The target is a 3-hydroxyacyl-ACP dehydratase FabZ family protein from Microbulbifer.

Target sequence: MYKTIDIRELIPHREPFLLIDQIVDYSPGVALHAQRSVSESDYWFKGHFPGFPIMPGVLVTEALAQSCAAFLALEAKSITDTQKLAADQVYVLLHSDIKFPKAVFPGAPLELRVKIVSDSDAFREFKVQALQSGKICARGTLKVSATSLQAVDHTKAQPA

Starting binder sequence: MSFEEKREESLRQLAEIAEEAKARNDPFVELDYDEFYLQIENAESIDELEEIMEAIEEWFMPN

A model of the two together, with the target as the first chain:
């Protein structure tokens, strides 16, 4: 069962910007289903919006992107029965085209479904959906690309 | 068209889309089919059914 996988071993994201809790299901080469508890205590509800808690669509999109990264990390581990993992790689979002048919409220878990549809050297493309209580809250496509942490200039990222 | 007629049409369309995806060897079509089937069963309006059918077409559309 995929729920015992430690997400922090799959993707580099950490609190307060780790937005998926567990892997519910994984279909190698095809798809992944991740889940996130959505609590009134999540930090964004203080400001989005006072008295009217709605999870921001941009954070739903980020949770979907992290689910894509988790899928790709599991793909890499499956290959490494004979090969080493690329331990210094992260996935960055290149493009998103997401619709938000329904708002996401605290209470019920957010279900995150991602399906790979294109896998090239330049990027990976996914069809994505987020659901809460069986209702589509977000859907569309994401493109992500791998980048090496060594290729990123850590000494020039942002002035202090 | 009534809501119930639209729901039954949506289920027929889902079955056709799933059969086409299966015919081109799209893996795990059965798991996706069950999930979309439940979404259609739980829909509460024609507008919601239309949103679900757009999502189904988007999800299964070939690359």
């Amino acid at each position: 069962m995929y729920k015992t996988i430690d997400i922090r071993e799959l993707i580099p994201h950490r609190e307060p910007f780790l937005l998926i809790d567990q892997i519910v299901d994984y279909s190698p080469g095809v798809a992944l289903h991740a889940q996130r508890s959505v609590s009134e205590s999540d930090y964004w509800f203080k400001g989005h919006f006072p008295g009217f808690p709605i999870m921001p669509g941009v954070l739903v999109t980020e949770a979907l992107a992290q689910s894509c990264a988790a899928f790709l990390a599991l793909e890499a581990k499956s290959i490494t029965d004979t090969q080493k993992l690329a331990a210094d790689q992260v996935y960055v979002l290149l493009h998103s085209d997401i619709k938000f048919p329904k708002a996401v409220f605290p209470g019920a878990p957010l279900e995150l479904r991602v399906k790979i549809v294109s896998d090239s050297d330049a990027f990976r493309e996914f069809k994505v959906q987020a659901l809460q209580s069986g209702k589509i809250c977000a859907r569309g496509t994401l493109k992500v690309s791998a980048t090496s942490l060594q290729a990123v200039d850590h000494t020039k990222a942002q002035p202090a | 068209m009534s809501f119930e007629e639209k729901r039954e049409e949506s289920l027929r369309q889902l079955a056709e889309i799933a059969e086409e995806a299966k015919a081109r060897n799209d893996p795990f079509v059965e798991l996706d089919y069950d999930e979309f089937y439940l979404q259609i069963e739980n829909a509460e309006s024609i507008d919601e059914l239309e949103e679900i059918m757009e999502a189904i077409e988007e999800w299964f559309m070939p690359n």

All structures and binding outcomes here are predicted computationally, and none is measured.

## Step 1: Q39M

In the starting design, the first template, binder Q39 in helix 2 lies against target L131 and I136. Q39M is predicted to improve binding and is carried forward. Methionine keeps both contacts and probably suits these aliphatic side chains better than a polar amide does. Binder A55 also gains a backbone hydrogen bond to target Q129.

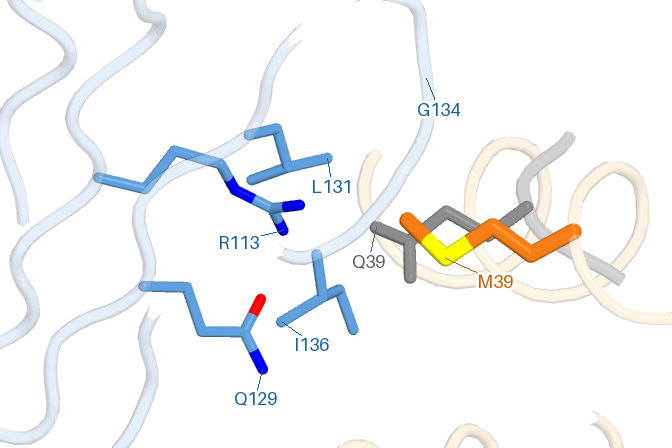
Q39M beside target L131 and I136, with the old side chain gray, the new one orange and target residues blue. The close-ups each come from a single predicted structure, whose polar contacts are dashed; the text goes by what most predictions agree on, which may be fewer bonds.

## Step 2: N25G/W59F

Binder N25 is a loop residue without a stable target contact. W59, in helix 3, covers target strand residues R113–K115 and K127–Q129 and makes a backbone hydrogen bond to K115. Predicted affinity is lower, and the template stays. The variant cannot be placed reliably, possibly because phenylalanine is smaller and lacks the indole NH.

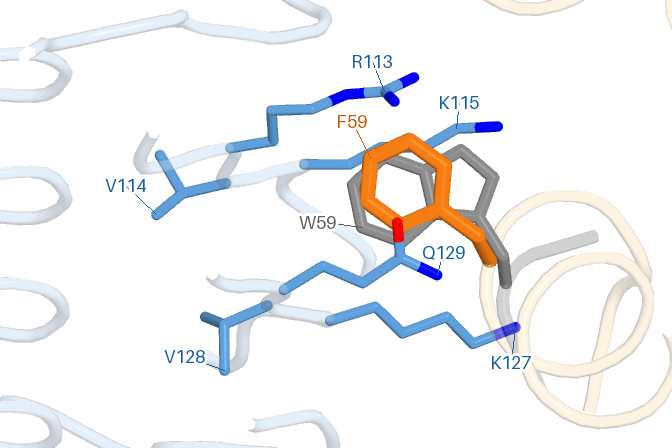
W59F with target R113–K115 and K127–Q129.

## Step 3: E48K

Binder E48 in helix 3 forms a salt bridge with target K135. Predicted binding is sharply reduced, and lysine is not kept. No dependable pose emerges, consistent with the charge reversal turning attraction into repulsion.

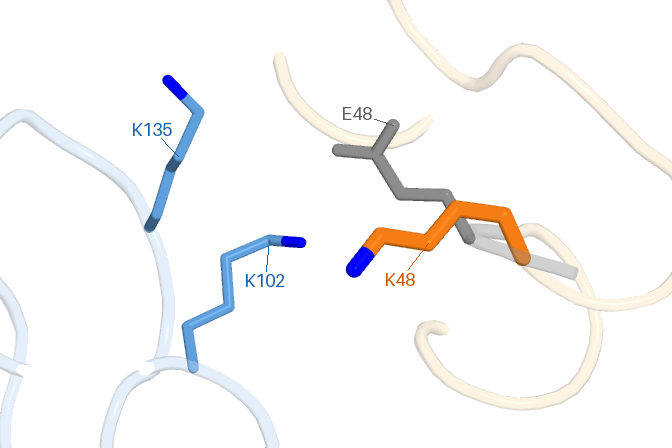
E48K near target K102 and K135.

## Step 4: L31Q/W59F

Binder L31 in helix 2 has no consistent target partner, while W59 spans the two target strands. The pair underperforms in silico and is dropped. Its placement is uncertain, as in step 2, which casts suspicion on the shared W59F.

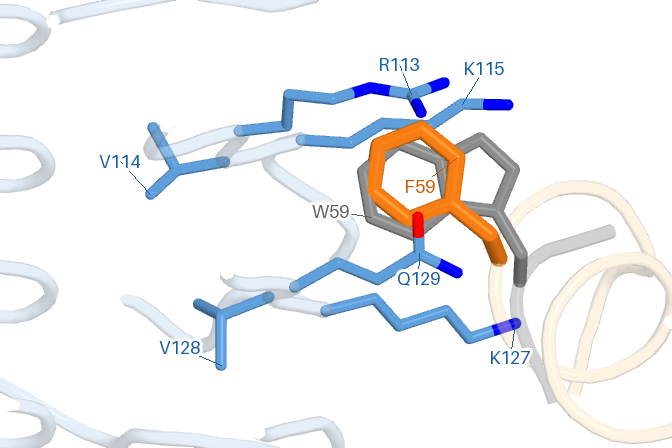
W59F with target R113–K115 and K127–Q129.

## Step 5: F36D/N63M

Binder F36 in helix 2 grazes target R113, Q129 and I136, and the C-terminal N63 rests against target V117. The modelled interaction gets much weaker, so both residues stay. No binding mode is well defined. Replacing an aromatic ring with a short acid may be costly, but the two substitutions cannot be separated.

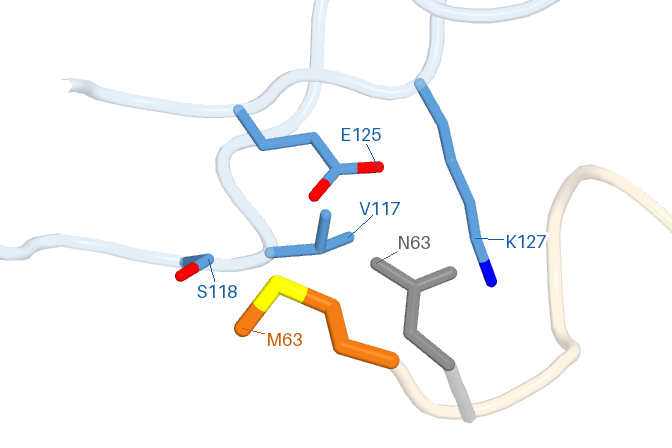
N63M, overlaid on the template's pose, near target V117 and K127.

## Step 6: F28I/A55E

Binder loop residue F28 contacts target S27, V30 and A31, and A55 in helix 3 has its backbone hydrogen bond to target Q129. Predicted affinity is far lower, and the template is retained. The pose is unresolved. Glutamate may be too large where the helix runs close to the target, although F28I could contribute.

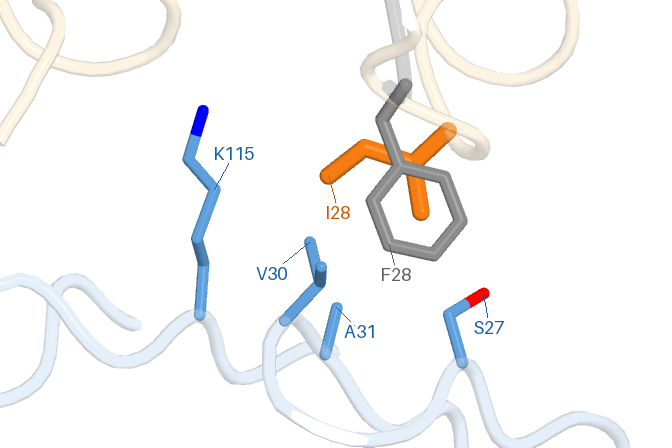
F28I near target S27, V30 and A31.

## Step 7: F36A/N42P

In binder helix 2, F36 lightly contacts target R113, Q129 and I136, and N42 brushes target K135. The pair is predicted to impair binding and is set aside. It has no reliable placement. Proline could distort the helix, and alanine removes most of the side chain at 36.

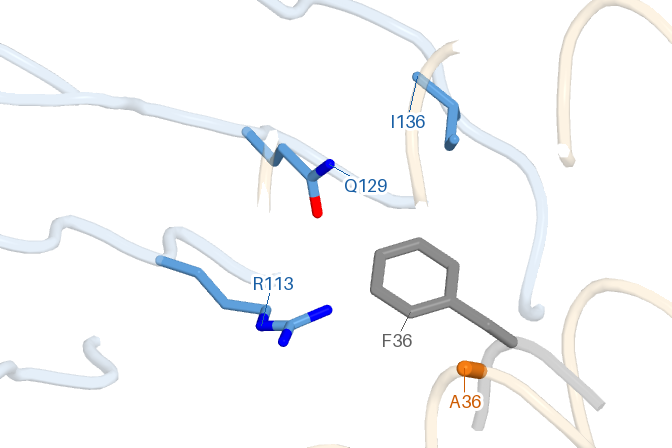
F36A near target R113, Q129 and I136.

## Step 8: L31Q/E35Q

Binder L31 lacks a lasting contact, and E35 in helix 2 forms a salt bridge with target R113. Predicted affinity is higher, making this the new template. Q31 contacts and hydrogen-bonds to target H33, Q35 hydrogen-bonds to target E111 and R113, and binder F28 also reaches H33. An amide both donates and accepts hydrogen bonds, which may suit this mixed-charge patch. Since L31Q is tolerated here, W59F is the likelier liability in step 4.

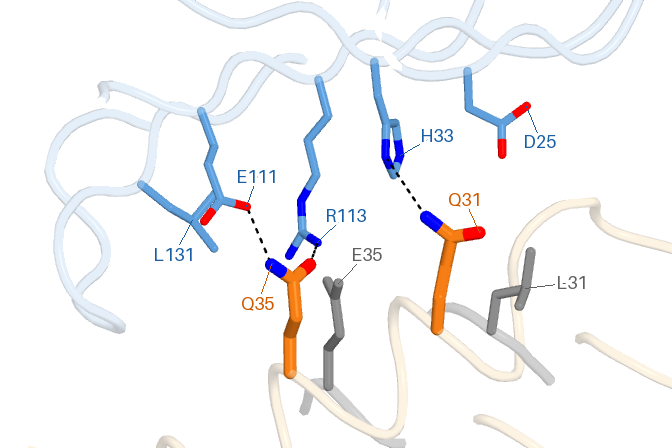
L31Q and E35Q near target H33, E111 and R113.

## Step 9: F28W/E51K/E54D/E58S

Binder F28 lies along target D25–S27, A31 and H33. In helix 3, E51, E54 and E58 all form salt bridges with target R139, and E51 also contacts target P101. Predicted binding is greatly reduced, and nothing is kept. W28 hydrogen-bonds to target D25 and D54 pairs with target K99 and R139, but K51 and S58 lose their salt bridges. Thinning the negative charge around R139 plausibly outweighs the gains.

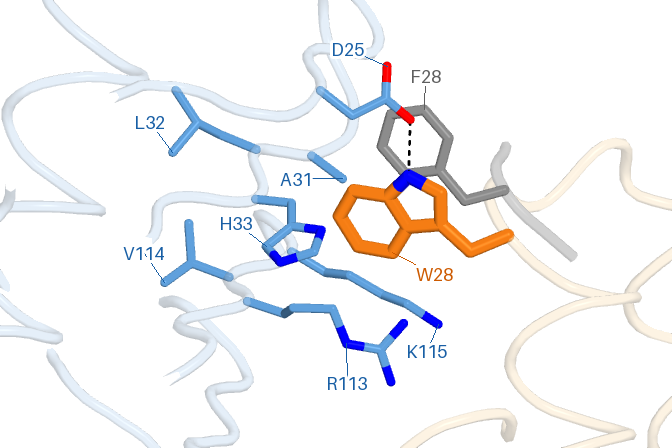
F28W among target D25, A31–H33, R113 and K115.

## Step 10: F36Y/A55G

Binder F36 rests against target R113, while A55 contacts target I136 and makes a backbone hydrogen bond to target Q129. The modelled interaction gets stronger, and both substitutions enter the template. Y36 hydrogen-bonds to R113 and Q129, and G55 keeps the backbone bond but loses the I136 contact. The added hydroxyl may explain the gain, though glycine could also allow a closer approach.

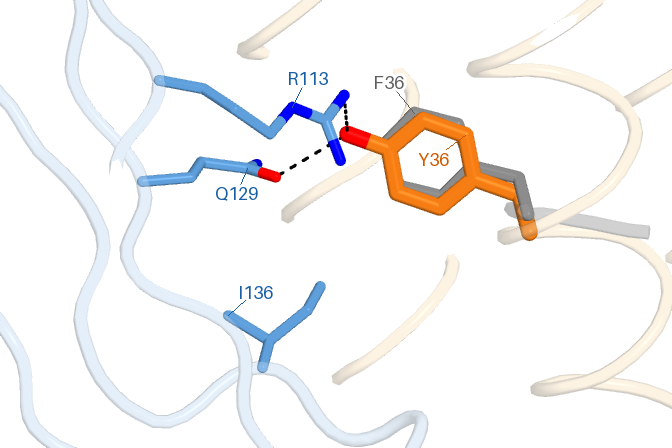
F36Y near target R113, Q129 and I136.

## Step 11: D26E/Q35M/E51A/E54A

Binder loop residue D26 only skims target K115, Q35 hydrogen-bonds to target E111, and E51 and E54 pair with target R139. The variant underperforms in silico, leaving the template as it is. E26 gains a salt bridge to K115 and M35 lies against target R113, but the E111 bond and two bridges to R139 disappear. Those losses probably dominate.

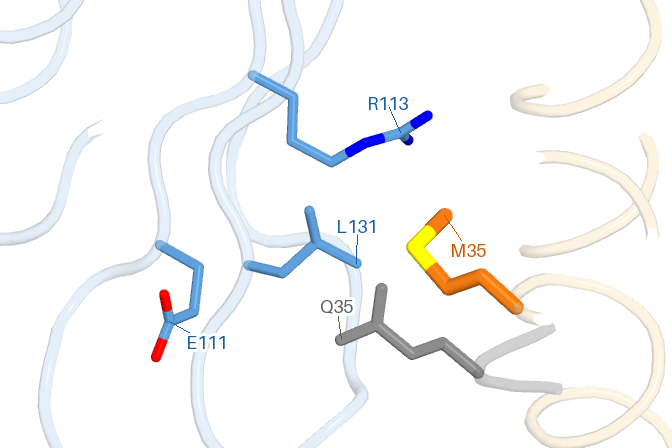
Q35M near target E111, R113 and L131.

## Step 12: N25G/F28L/Q35R/F60L

Binder N25 has no regular partner, F28 lies along target D25–S27, A31 and H33, and Q35 hydrogen-bonds to target E111. F60 in helix 3 makes marginal contact with target K115 and K127. Predicted binding is improved, and all four are carried forward. L28 meets target S27 and V30, G25 and L60 contribute little contact, and binder E58 gains a hydrogen bond to the backbone of target G140. R35 lies against target R113 despite their like charges, while binder D32 and Y36 lose their bonds to that arginine. The contacts do not clearly explain the gain.

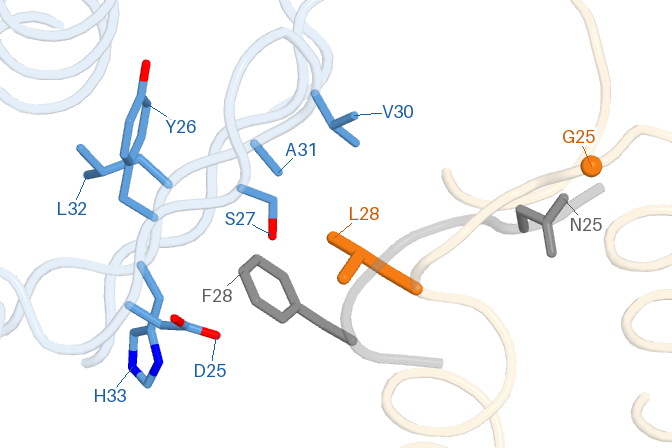
F28L and N25G near target S27, V30 and H33.

## Step 13: E51I/W59V

Binder E51 contacts target P101 and pairs with target R139, and W59 covers the strands around target K115 and K127. Predicted affinity is much lower, so the template stands. No trustworthy pose is found. Valine probably cannot cover the tryptophan's site, and isoleucine cannot form a salt bridge.

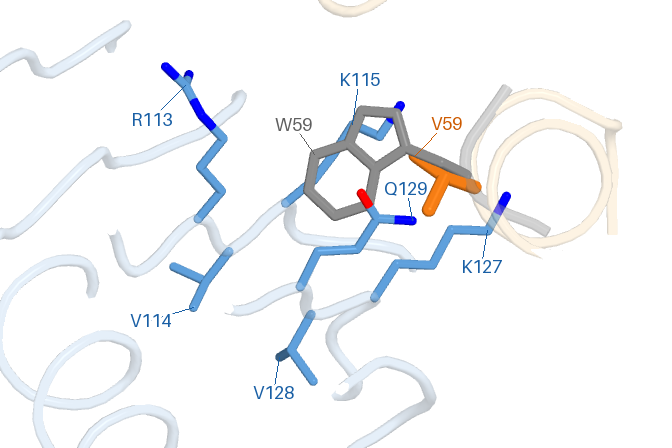
W59V, overlaid on the template's pose, with target R113–K115 and K127–Q129.

## Step 14: R35W

Binder R35 lies alongside target R113. R35W is predicted to impair binding severely and is discarded. W35 contacts target E111 and L131 instead, and binder D32 regains its salt bridge to R113, while binder L28 loses target V30. The contacts alone do not account for so large a drop, though a bulky, rigid ring may fit this polar patch poorly.

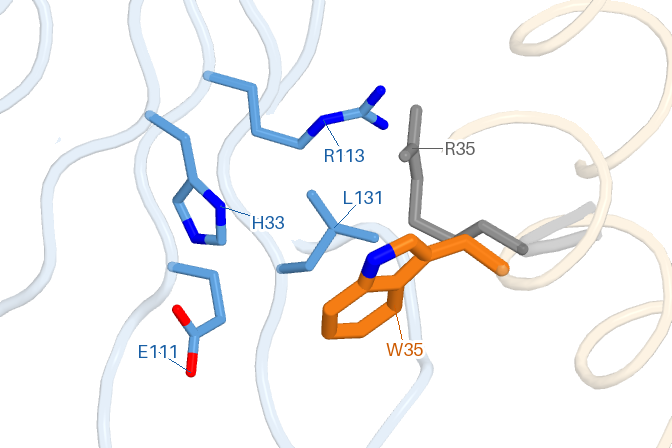
R35W near target E111, R113 and L131.

## Step 15: Y36W/E58A

Binder Y36 hydrogen-bonds to target Q129. E58 pairs with target R139 and makes backbone hydrogen bonds involving target K127 and G140. The modelled interaction gets far weaker, and neither substitution is adopted. W36 touches Q129 and target I136 without the hydrogen bond, and A58 retains only the K127 bond. Polar losses at either position could be responsible.

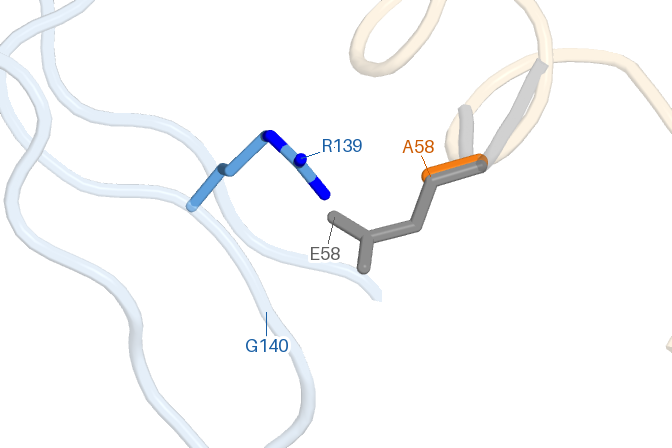
E58A near target R139 and G140.

## Step 16: L28M/D32N/M39F/E54F

Binder L28 contacts target S27 and V30, D32 in helix 2 grazes target K115, M39 lies against target I136, and E54 pairs with target R139. This variant underperforms by a wide margin in silico and is not retained. Its pose is uncertain. Removing two acids opposite a basic surface and adding two bulky rings could each contribute.

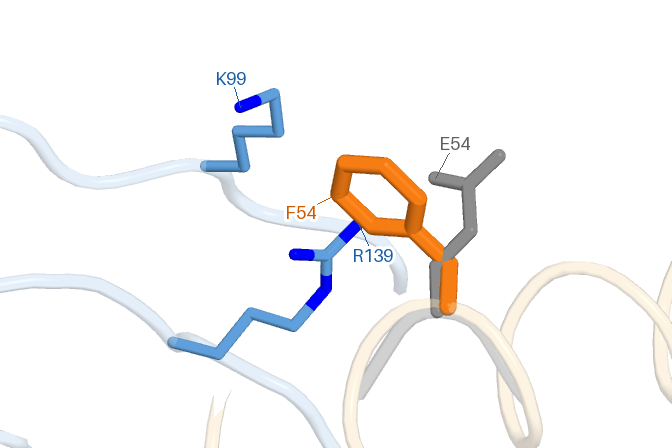
E54F, overlaid on the template's pose, near target K99 and R139.

## Step 17: D26W/E51W

Binder D26 and E51 form salt bridges with target K115 and R139, respectively. Predicted binding is heavily reduced, and the template is unchanged. The complex cannot be modelled with confidence, plausibly because large neutral rings replace two charge partners.

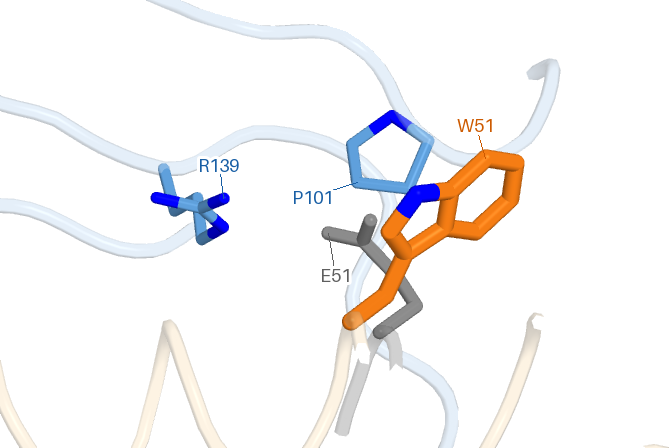
E51W near target P101 and R139.

## Step 18: E58L

Binder E58 engages target K127, R139 and G140. Predicted affinity is lower with leucine, so glutamate stays. L58 touches all three and keeps the K127 backbone bond, but loses the R139 salt bridge and the G140 hydrogen bond. Nonpolar contact apparently does not replace what the carboxylate provides.

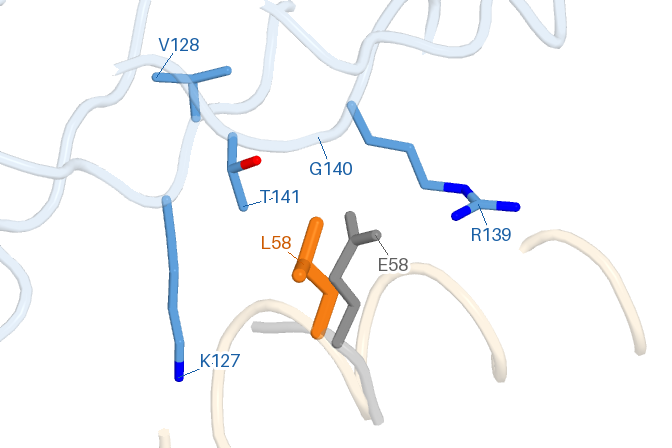
E58L near target K127, R139 and G140.

## Final design

The best design is the template from step 12, which carries N25G/F28L/L31Q/E35R/F36Y/Q39M/A55G/F60L. Its predicted affinity is much higher than that of the starting design, and its interface is modelled with confidence.

Final binder sequence: MSFEEKREESLRQLAEIAEEAKARGDPLVEQDYDRYYLMIENAESIDELEEIMEGIEEWLMPN

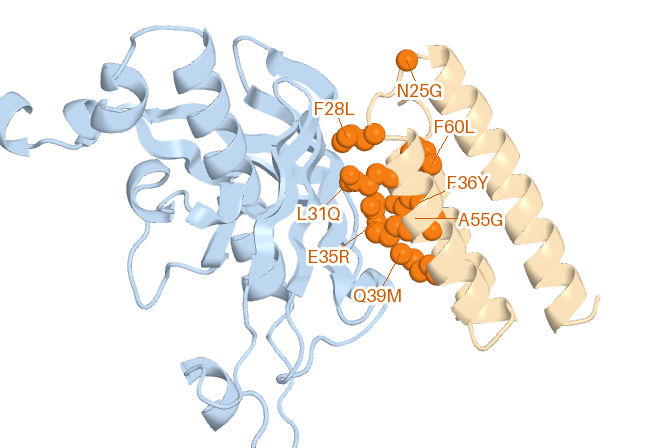
The final complex, with the target pale blue, the binder pale orange and side chains that differ from the start as orange spheres.

## What the target wants

The predictions favor a binder that lays tryptophan at position 59 across target R113–K115 and K127–Q129 and offers acids to the surrounding basic residues. Binder D26 pairs with target K115, E48 with target K135, and E51, E54 and E58 with target R139. Single substitutions support the acids at 48 and 58, while the evidence for the others and for W59 comes from combined changes.

Elsewhere on the binder, they favor methionine at 39 against target I136. They also favor tyrosine at 36 and glycine at 55 by target Q129, leucine at 28 by target V30, and glutamine at 31 and arginine at 35 by target R113, although each of these arrives with other substitutions.

The predictions disfavor a smaller side chain at 59, lysine at 48, tryptophan at 35, and trading the acids around target R139 for nonpolar or positive residues.